User: The target is the bacterial DNA-binding protein HU-beta.

Target sequence: MKKGELIAEFAKRTEMSGAAAGDAVNTIIEIITERLKKGDTVGITGFGTFSVTKRAARKGRNPATGEVIKIAASKSPRFSAGATLKAAVNPTKKK

Starting binder: SSEGIMFALLAQITIDVAERAHRIFIDENEREGSPTQAAEAKREMNADVRETIAFSQRVLDYF

The predicted pose of the binder on its target:
Amino acid sequence: MKKGELIAEFAKRTEMSGAAAGDAVNTIIEIITERLKKGDTVGITGFGTFSVTKRAARKGRNPATGEVIKIAASKSPRFSAGATLKAAVNPTKKK
Amino acid sequence: SSEGIMFALLAQITIDVAERAHRIFIDENEREGSPTQAAEAKREMNADVRETIAFSQRVLDYF
Repeated sequence: MKKGELIAEFAKRTEMSGAAAGDAVNTIIEIITERLKKGDTVGITGFGTFSVTKRAARKGRNPATGEVIKIAASKSPRFSAGATLKAAVNPTKKK
Repeated sequence: SSEGIMFALLAQITIDVAERAHRIFIDENEREGSPTQAAEAKREMNADVRETIAFSQRVLDYF
């Protein structure tokens, strides 16, 4: 399902215009992104948690030359699914 | 179902957030590091975001 189709369904269920629903979705995206930029976590009960994976600067080897190189510190976005979401996409095998 | 559509919307939001945060962190890395030091960190950051997005893409495909 495409993002536009998801936004339209969201608008229908919340009795919003498509334009207002799209603005709300984009605003939620911006809010969470700004919190992650600050290094904060964002939890959504029933869905999961957004966080930032941090790696310290360290030494490694250049694979082309074998020389020791420094690898810069880095940050990456991370999402950890909660139990409800995991259950929804991994239904229990049942007899 | 209603619940499935809401999970799909949240998964799409997750992908968009991950992509936007990834771009911000890549731009920071490129401004602060030397080209060699930044390049390997960038490869790791790219792999991390692909892994994060892969789960949410599976959620979208499931529903």

All structures and binding outcomes here are computed predictions, not assay results.

What happens to binding when the binder carries F25→M?

Model: Binding probably stays level. The binder's F25 lies against target K37, V52 and K75 through P77. Methionine, also hydrophobic, gives up K37 and P77 but reaches target L36, which may compensate. The starting binder remains the template, the best design so far.

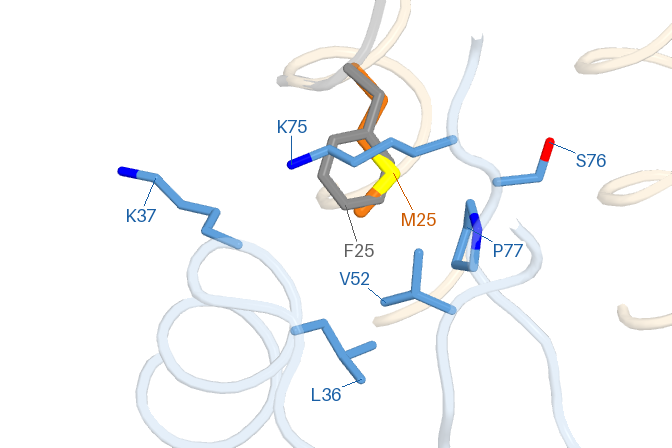
F25→M beside target L36, K37, V52 and K75 through P77, with the old side chain gray, the new one orange and target residues blue. Here and below, any dashes link polar atoms that lie close in one sampled model; the description keeps to bonds found in a majority of the models.

User: Does the binder attach better after A11→D and M45→Y?

Model: No, it is predicted to attach far less well. Binder A11 grazes target F47, and M45 rests on target S74. The variant has no reliable placement, so its contacts are unknown. A charge beside F47 or a bulky ring beside S74 could be responsible.

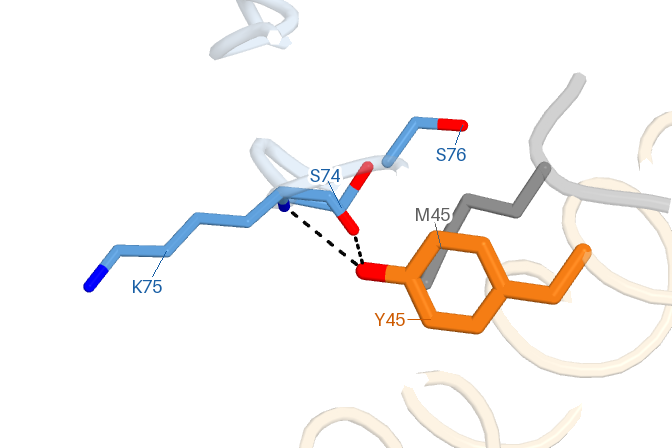
M45→Y near target S74, K75 and S76.

User: Is the variant with I5→K and E40→K an improvement on the template?

Model: No, the predictions are roughly equal. Binder K5 keeps isoleucine's contact with target E9 and adds a salt bridge to it, while position 40 touches target I71 with either charge. Lost packing by binder M6 and A8 may offset the bridge.

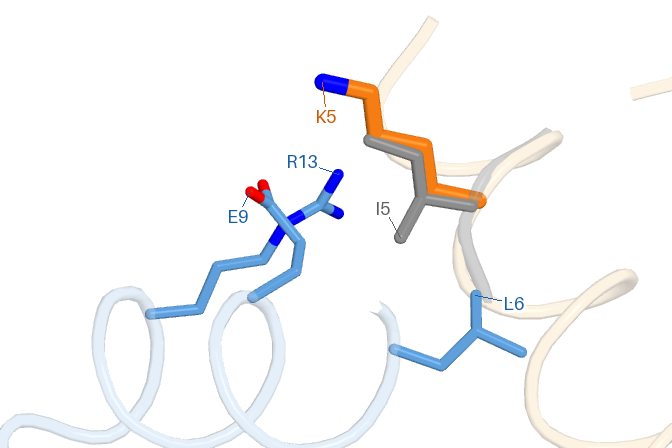
I5→K with target L6, E9 and R13.

User: What do A8→Y and M45→Y do to binding?

Model: Binding probably deteriorates sharply. In the template, A8 touches target L6 and M45 touches target S74, but this variant cannot be placed with confidence. Both variants containing M45→Y fare badly, which casts suspicion on that replacement without isolating it.

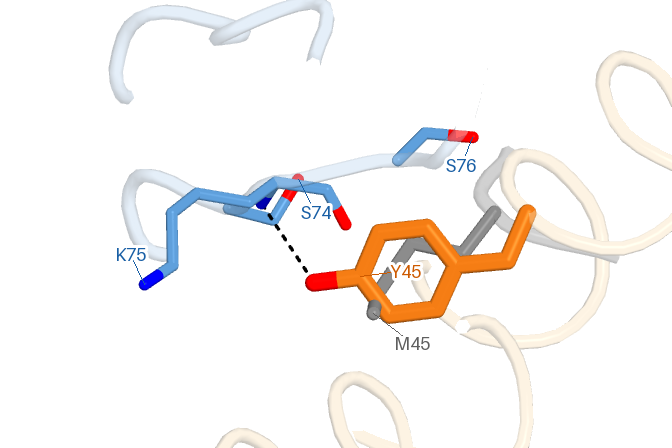
M45→Y alongside target S74 through S76.

User: Do F7→L and E44→Q make the binder attach better?

Model: No, it is expected to attach about as before. Binder F7 contacts target F47, T84, L85 and A88, whereas the smaller leucine keeps only L85. Binder Q44 trades a salt bridge with target R58 for contact with R55. The lost interactions seem dispensable here.

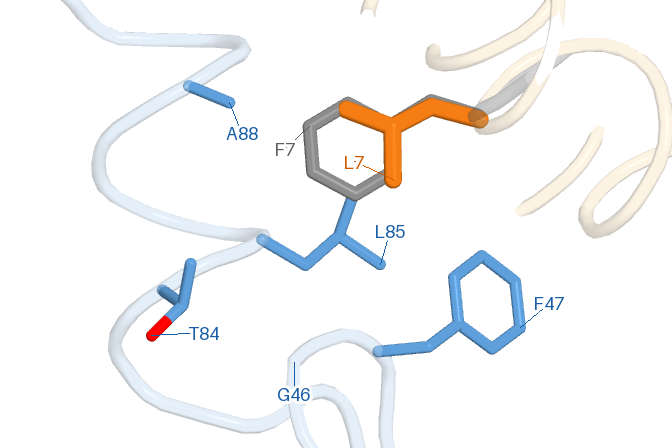
F7→L among target F47, T84, L85 and A88.

User: Does D16→S improve on the template?

Model: No, it is predicted to be roughly equal. Serine keeps aspartate's contact with target I29 but loses the salt bridge to target K3. That bridge may contribute little, as is common for charge pairs exposed to water.

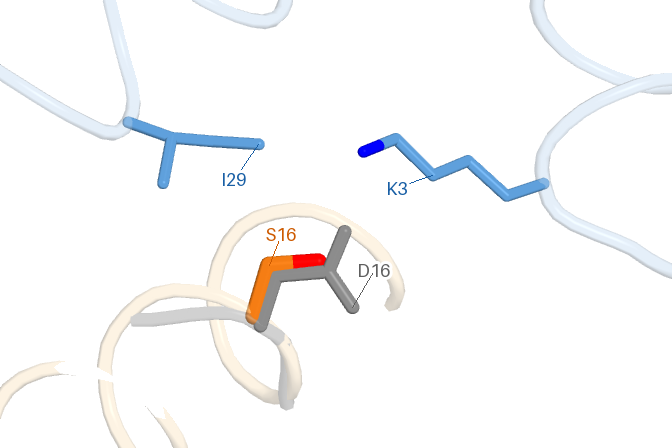
D16→S next to target K3 and I29.

User: How does binding respond to I5→F and G33→N?

Model: Binding probably improves, and this variant becomes the template. Binder I5 touches only target E9, while the broader phenylalanine spreads across L6, E9, F10 and R13 on that helix. In the binder's loop, N33 reaches target A72, where glycine has no lasting contact. Either replacement could supply the gain.

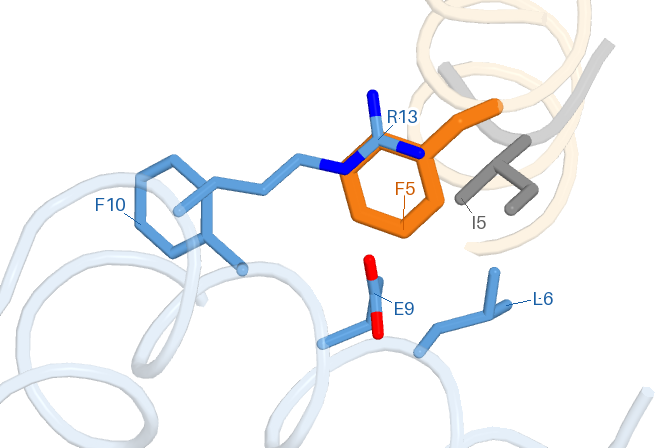
I5→F against target L6, E9, F10 and R13.

User: Is attachment better after R20→P?

Model: No, it is predicted to be weaker. Binder R20 lies against target I29 and T33, and proline keeps only T33. Binder T52 also loses its contacts with target P77 through F79. Proline lacks the backbone hydrogen that a helix needs, so it may distort the binder's first helix and shift the second.

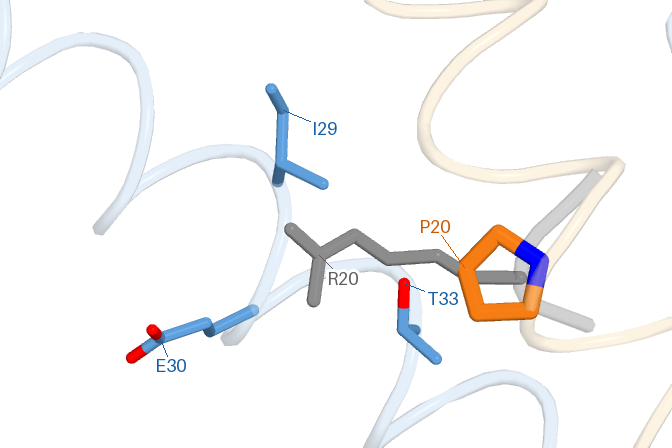
R20→P near target I29, E30 and T33.

User: Are F5→W and I24→H a step up from the template?

Model: No, the two designs are modelled as roughly equal. Tryptophan still covers target E9, F10 and R13, though not L6, and histidine preserves isoleucine's contact with target K37. Either aromatic ring seems acceptable at binder position 5.

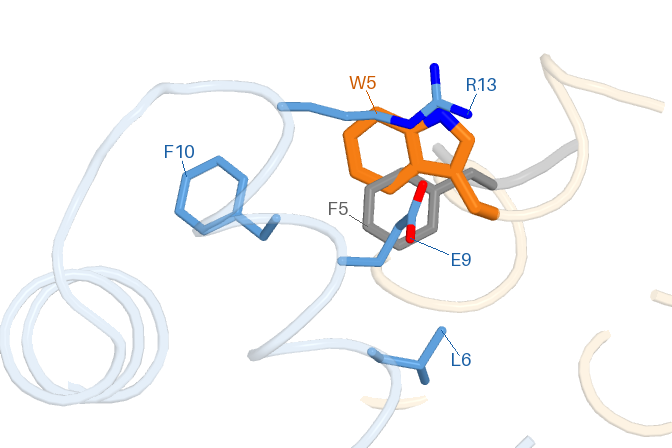
F5→W beside target L6, E9, F10 and R13.

User: What happens to binding with V59→L and F63→V?

Model: Binding probably deteriorates. Binder L59 keeps target L85 and adds F47, but V63 loses phenylalanine's hold on target A88 and V89. Uncovering that hydrophobic patch is a plausible cause, although the replacements are not separated.

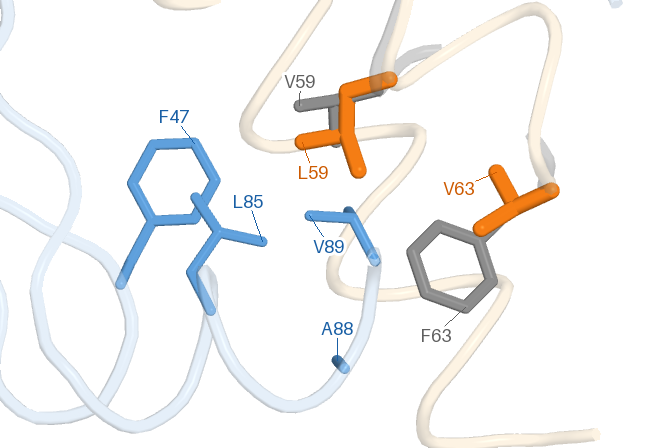
V59→L and F63→V with target F47, L85, A88 and V89.

User: Does the binder hold on better with S2→A and F63→Y?

Model: No, it is expected to hold less well. Alanine lacks the hydroxyl through which binder S2 hydrogen-bonds to target R13. Tyrosine at binder position 63 keeps target V89 but loses A88. Either end of the binder could account for the decline.

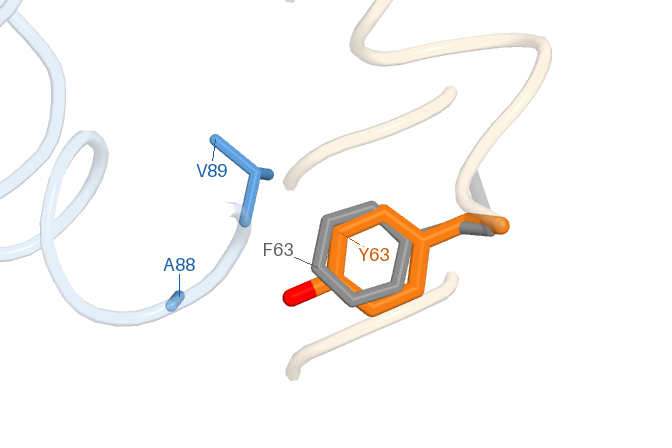
F63→Y next to target A88 and V89.

User: Does the variant with L10→F and V17→R beat the template?

Model: No, it is a large predicted step backward. Binder L10 meets target F47, and V17 nestles among target I29, I32 and F50. No dependable bound arrangement emerges for the variant. A long, charged arginine probably suits that hydrophobic site poorly, though the larger ring at position 10 may also interfere.

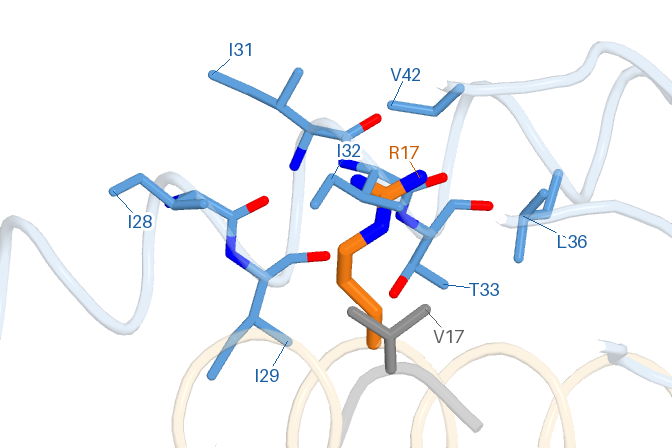
V17→R laid onto the template's pose, near target I28, I29, I32, T33 and L36.

User: How does T52→I affect binding?

Model: Binding probably improves, so I52 joins the template. Binder T52 hydrogen-bonds to the backbone of target P77 and touches R78 and F79. Isoleucine gives up the bond and packs against that whole stretch. Between a proline and a phenylalanine, hydrophobic contact appears to be worth more than the hydroxyl.

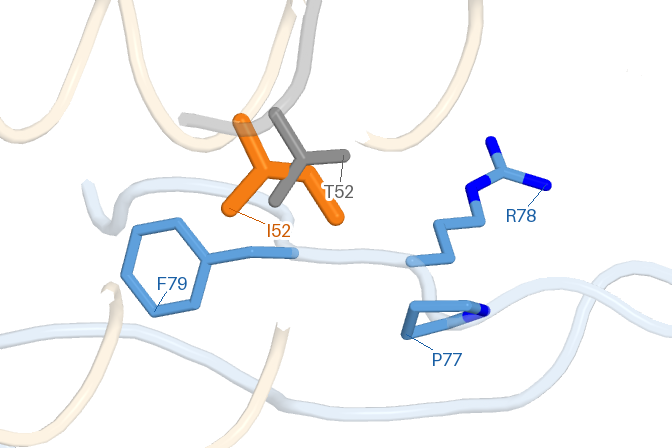
T52→I against target P77, R78 and F79.

User: After A8→K and N29→L, does the binder attach better?

Model: Yes, it is predicted to attach better, and both replacements enter the template. The contacts do not readily explain why. Binder position 8 only brushes target L6, now with M1, and position 29 only brushes target A72 and A73 before and after. Elsewhere, contacts are both gained and lost.

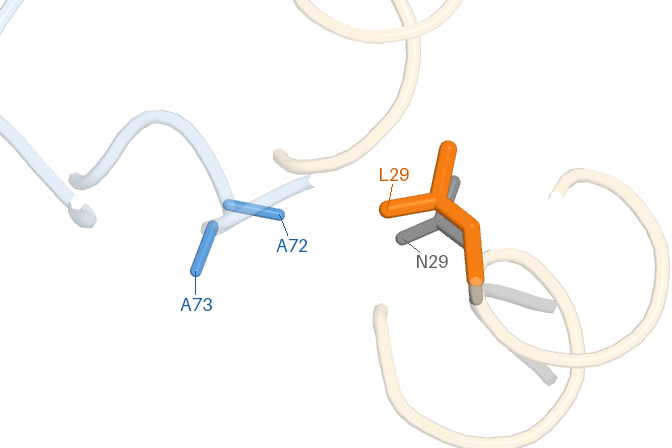
N29→L near target A72 and A73.

User: Are L9→Y and Q12→E an improvement on this template?

Model: No, they are a predicted step backward. Binder position 9 switches from target F10 to L6, and position 12 leaves target K3 for M1 and K2 while keeping L6. Binder F5 also loses target F10, and I13 loses target V25 and I28, suggesting that the first helix sits less snugly.

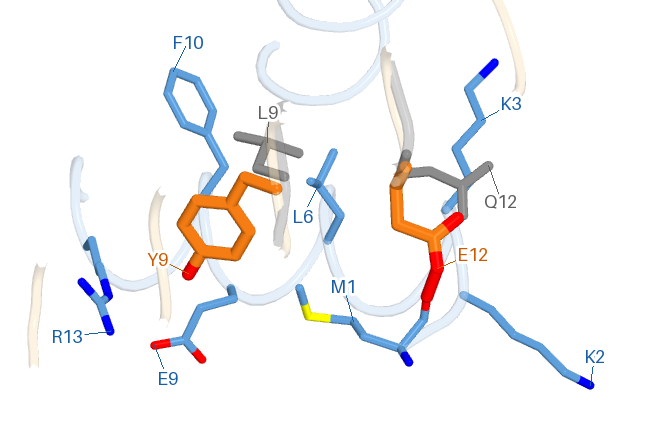
L9→Y and Q12→E with target M1, K2, K3, L6 and F10.

User: What becomes of binding with A18→L?

Model: Binding probably deteriorates. Alanine hardly reaches target P77, whereas leucine presses against it and binder I52 loses its own contact there. The larger side chain may be crowding out a useful neighbour.

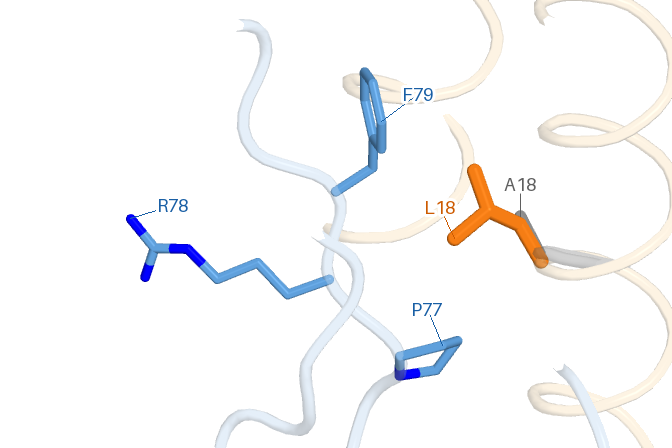
A18→L beside target P77, R78 and F79.

User: Do S2→Q and R58→Y give better attachment?

Model: No, predicted attachment is about as before. Glutamine preserves serine's hydrogen bond to target R13. Binder position 58 exchanges a hydrogen bond to target N90 for one to the backbone of V89, and packs there while binder F55 loses that contact. These exchanges may cancel out.

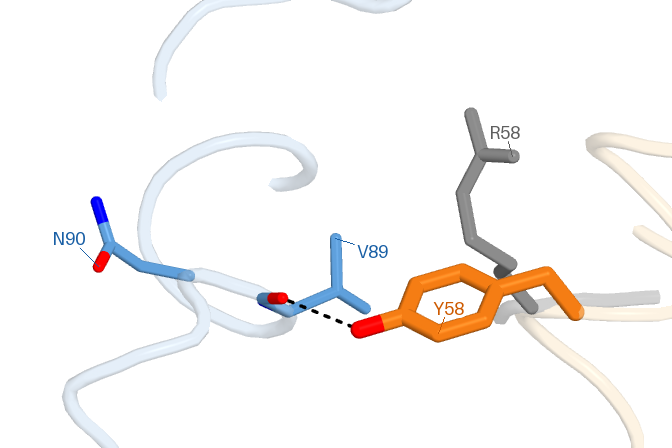
R58→Y near target V89 and N90.

User: Does the variant carrying F5→E and V17→N improve on the template?

Model: No, it is predicted to be much worse. Binder E5 forms a salt bridge with target R13, but loses the ring's packing on L6 and F10 and sits near the like-charged target E9. Binder N17 keeps target I32 and F50 and hydrogen-bonds to T33, but loses I29. The new polar bonds probably cannot repay the lost hydrophobic contact, though each replacement's share is unknown.

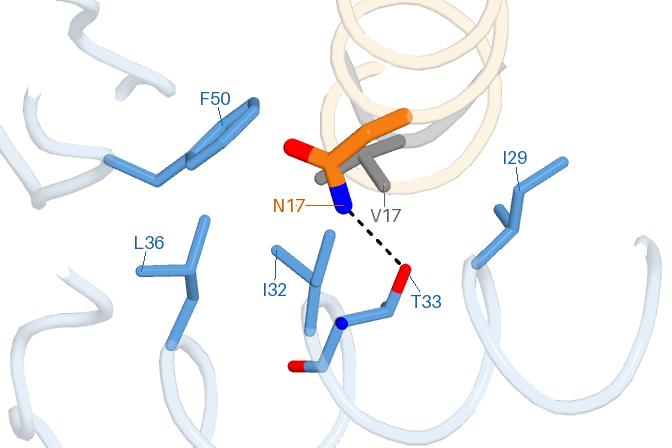
V17→N among target I29, I32, T33 and F50.

User: Which design ranks best overall?

Model: The template carrying I5→F, A8→K, N29→L, G33→N and T52→I. It is predicted to bind far better than the start, and its interface is modelled with confidence.

Its sequence is: SSEGFMFKLLAQITIDVAERAHRIFIDELERENSPTQAAEAKREMNADVREIIAFSQRVLDYF

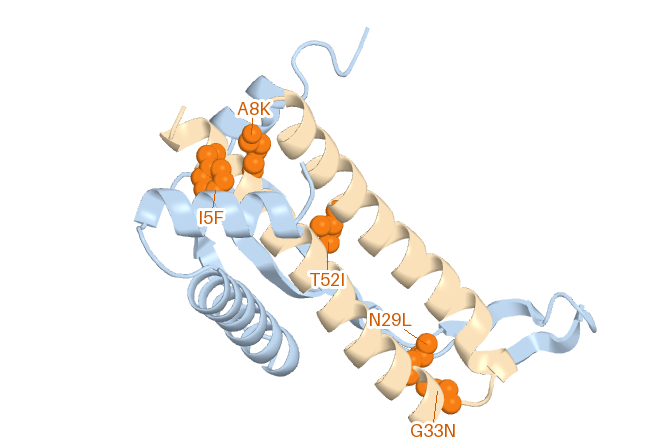
The final complex, with the target pale blue, the binder pale orange and side chains that differ from the start as orange spheres.

User: What does this target want from a binder?

Model: The predictions favor hydrophobic contact along both binder helices. On the first, that means an aromatic ring at position 5 against the target helix bearing F10 and R13, and nonpolar side chains at 10, 13 and 17 facing target F47, I29, I32 and F50. Binder position 25 accepts phenylalanine or methionine, while 18 does better small. On the second helix, the clearest preference is isoleucine at 52, against target P77 through F79. At the binder's end, F63 near target L85 seems worth keeping, although that evidence comes from paired replacements.

The binder's salt bridges from D16 and E44 appear replaceable, while a hydrogen bond from position 2 to target R13 may help. The predictions argue against proline at binder position 20 and leucine at 18. Less certainly, because they come paired with other replacements, they also disfavor polar or charged side chains at 17, acidic ones at 5, 11 and 12, and tyrosine at 9 or 45.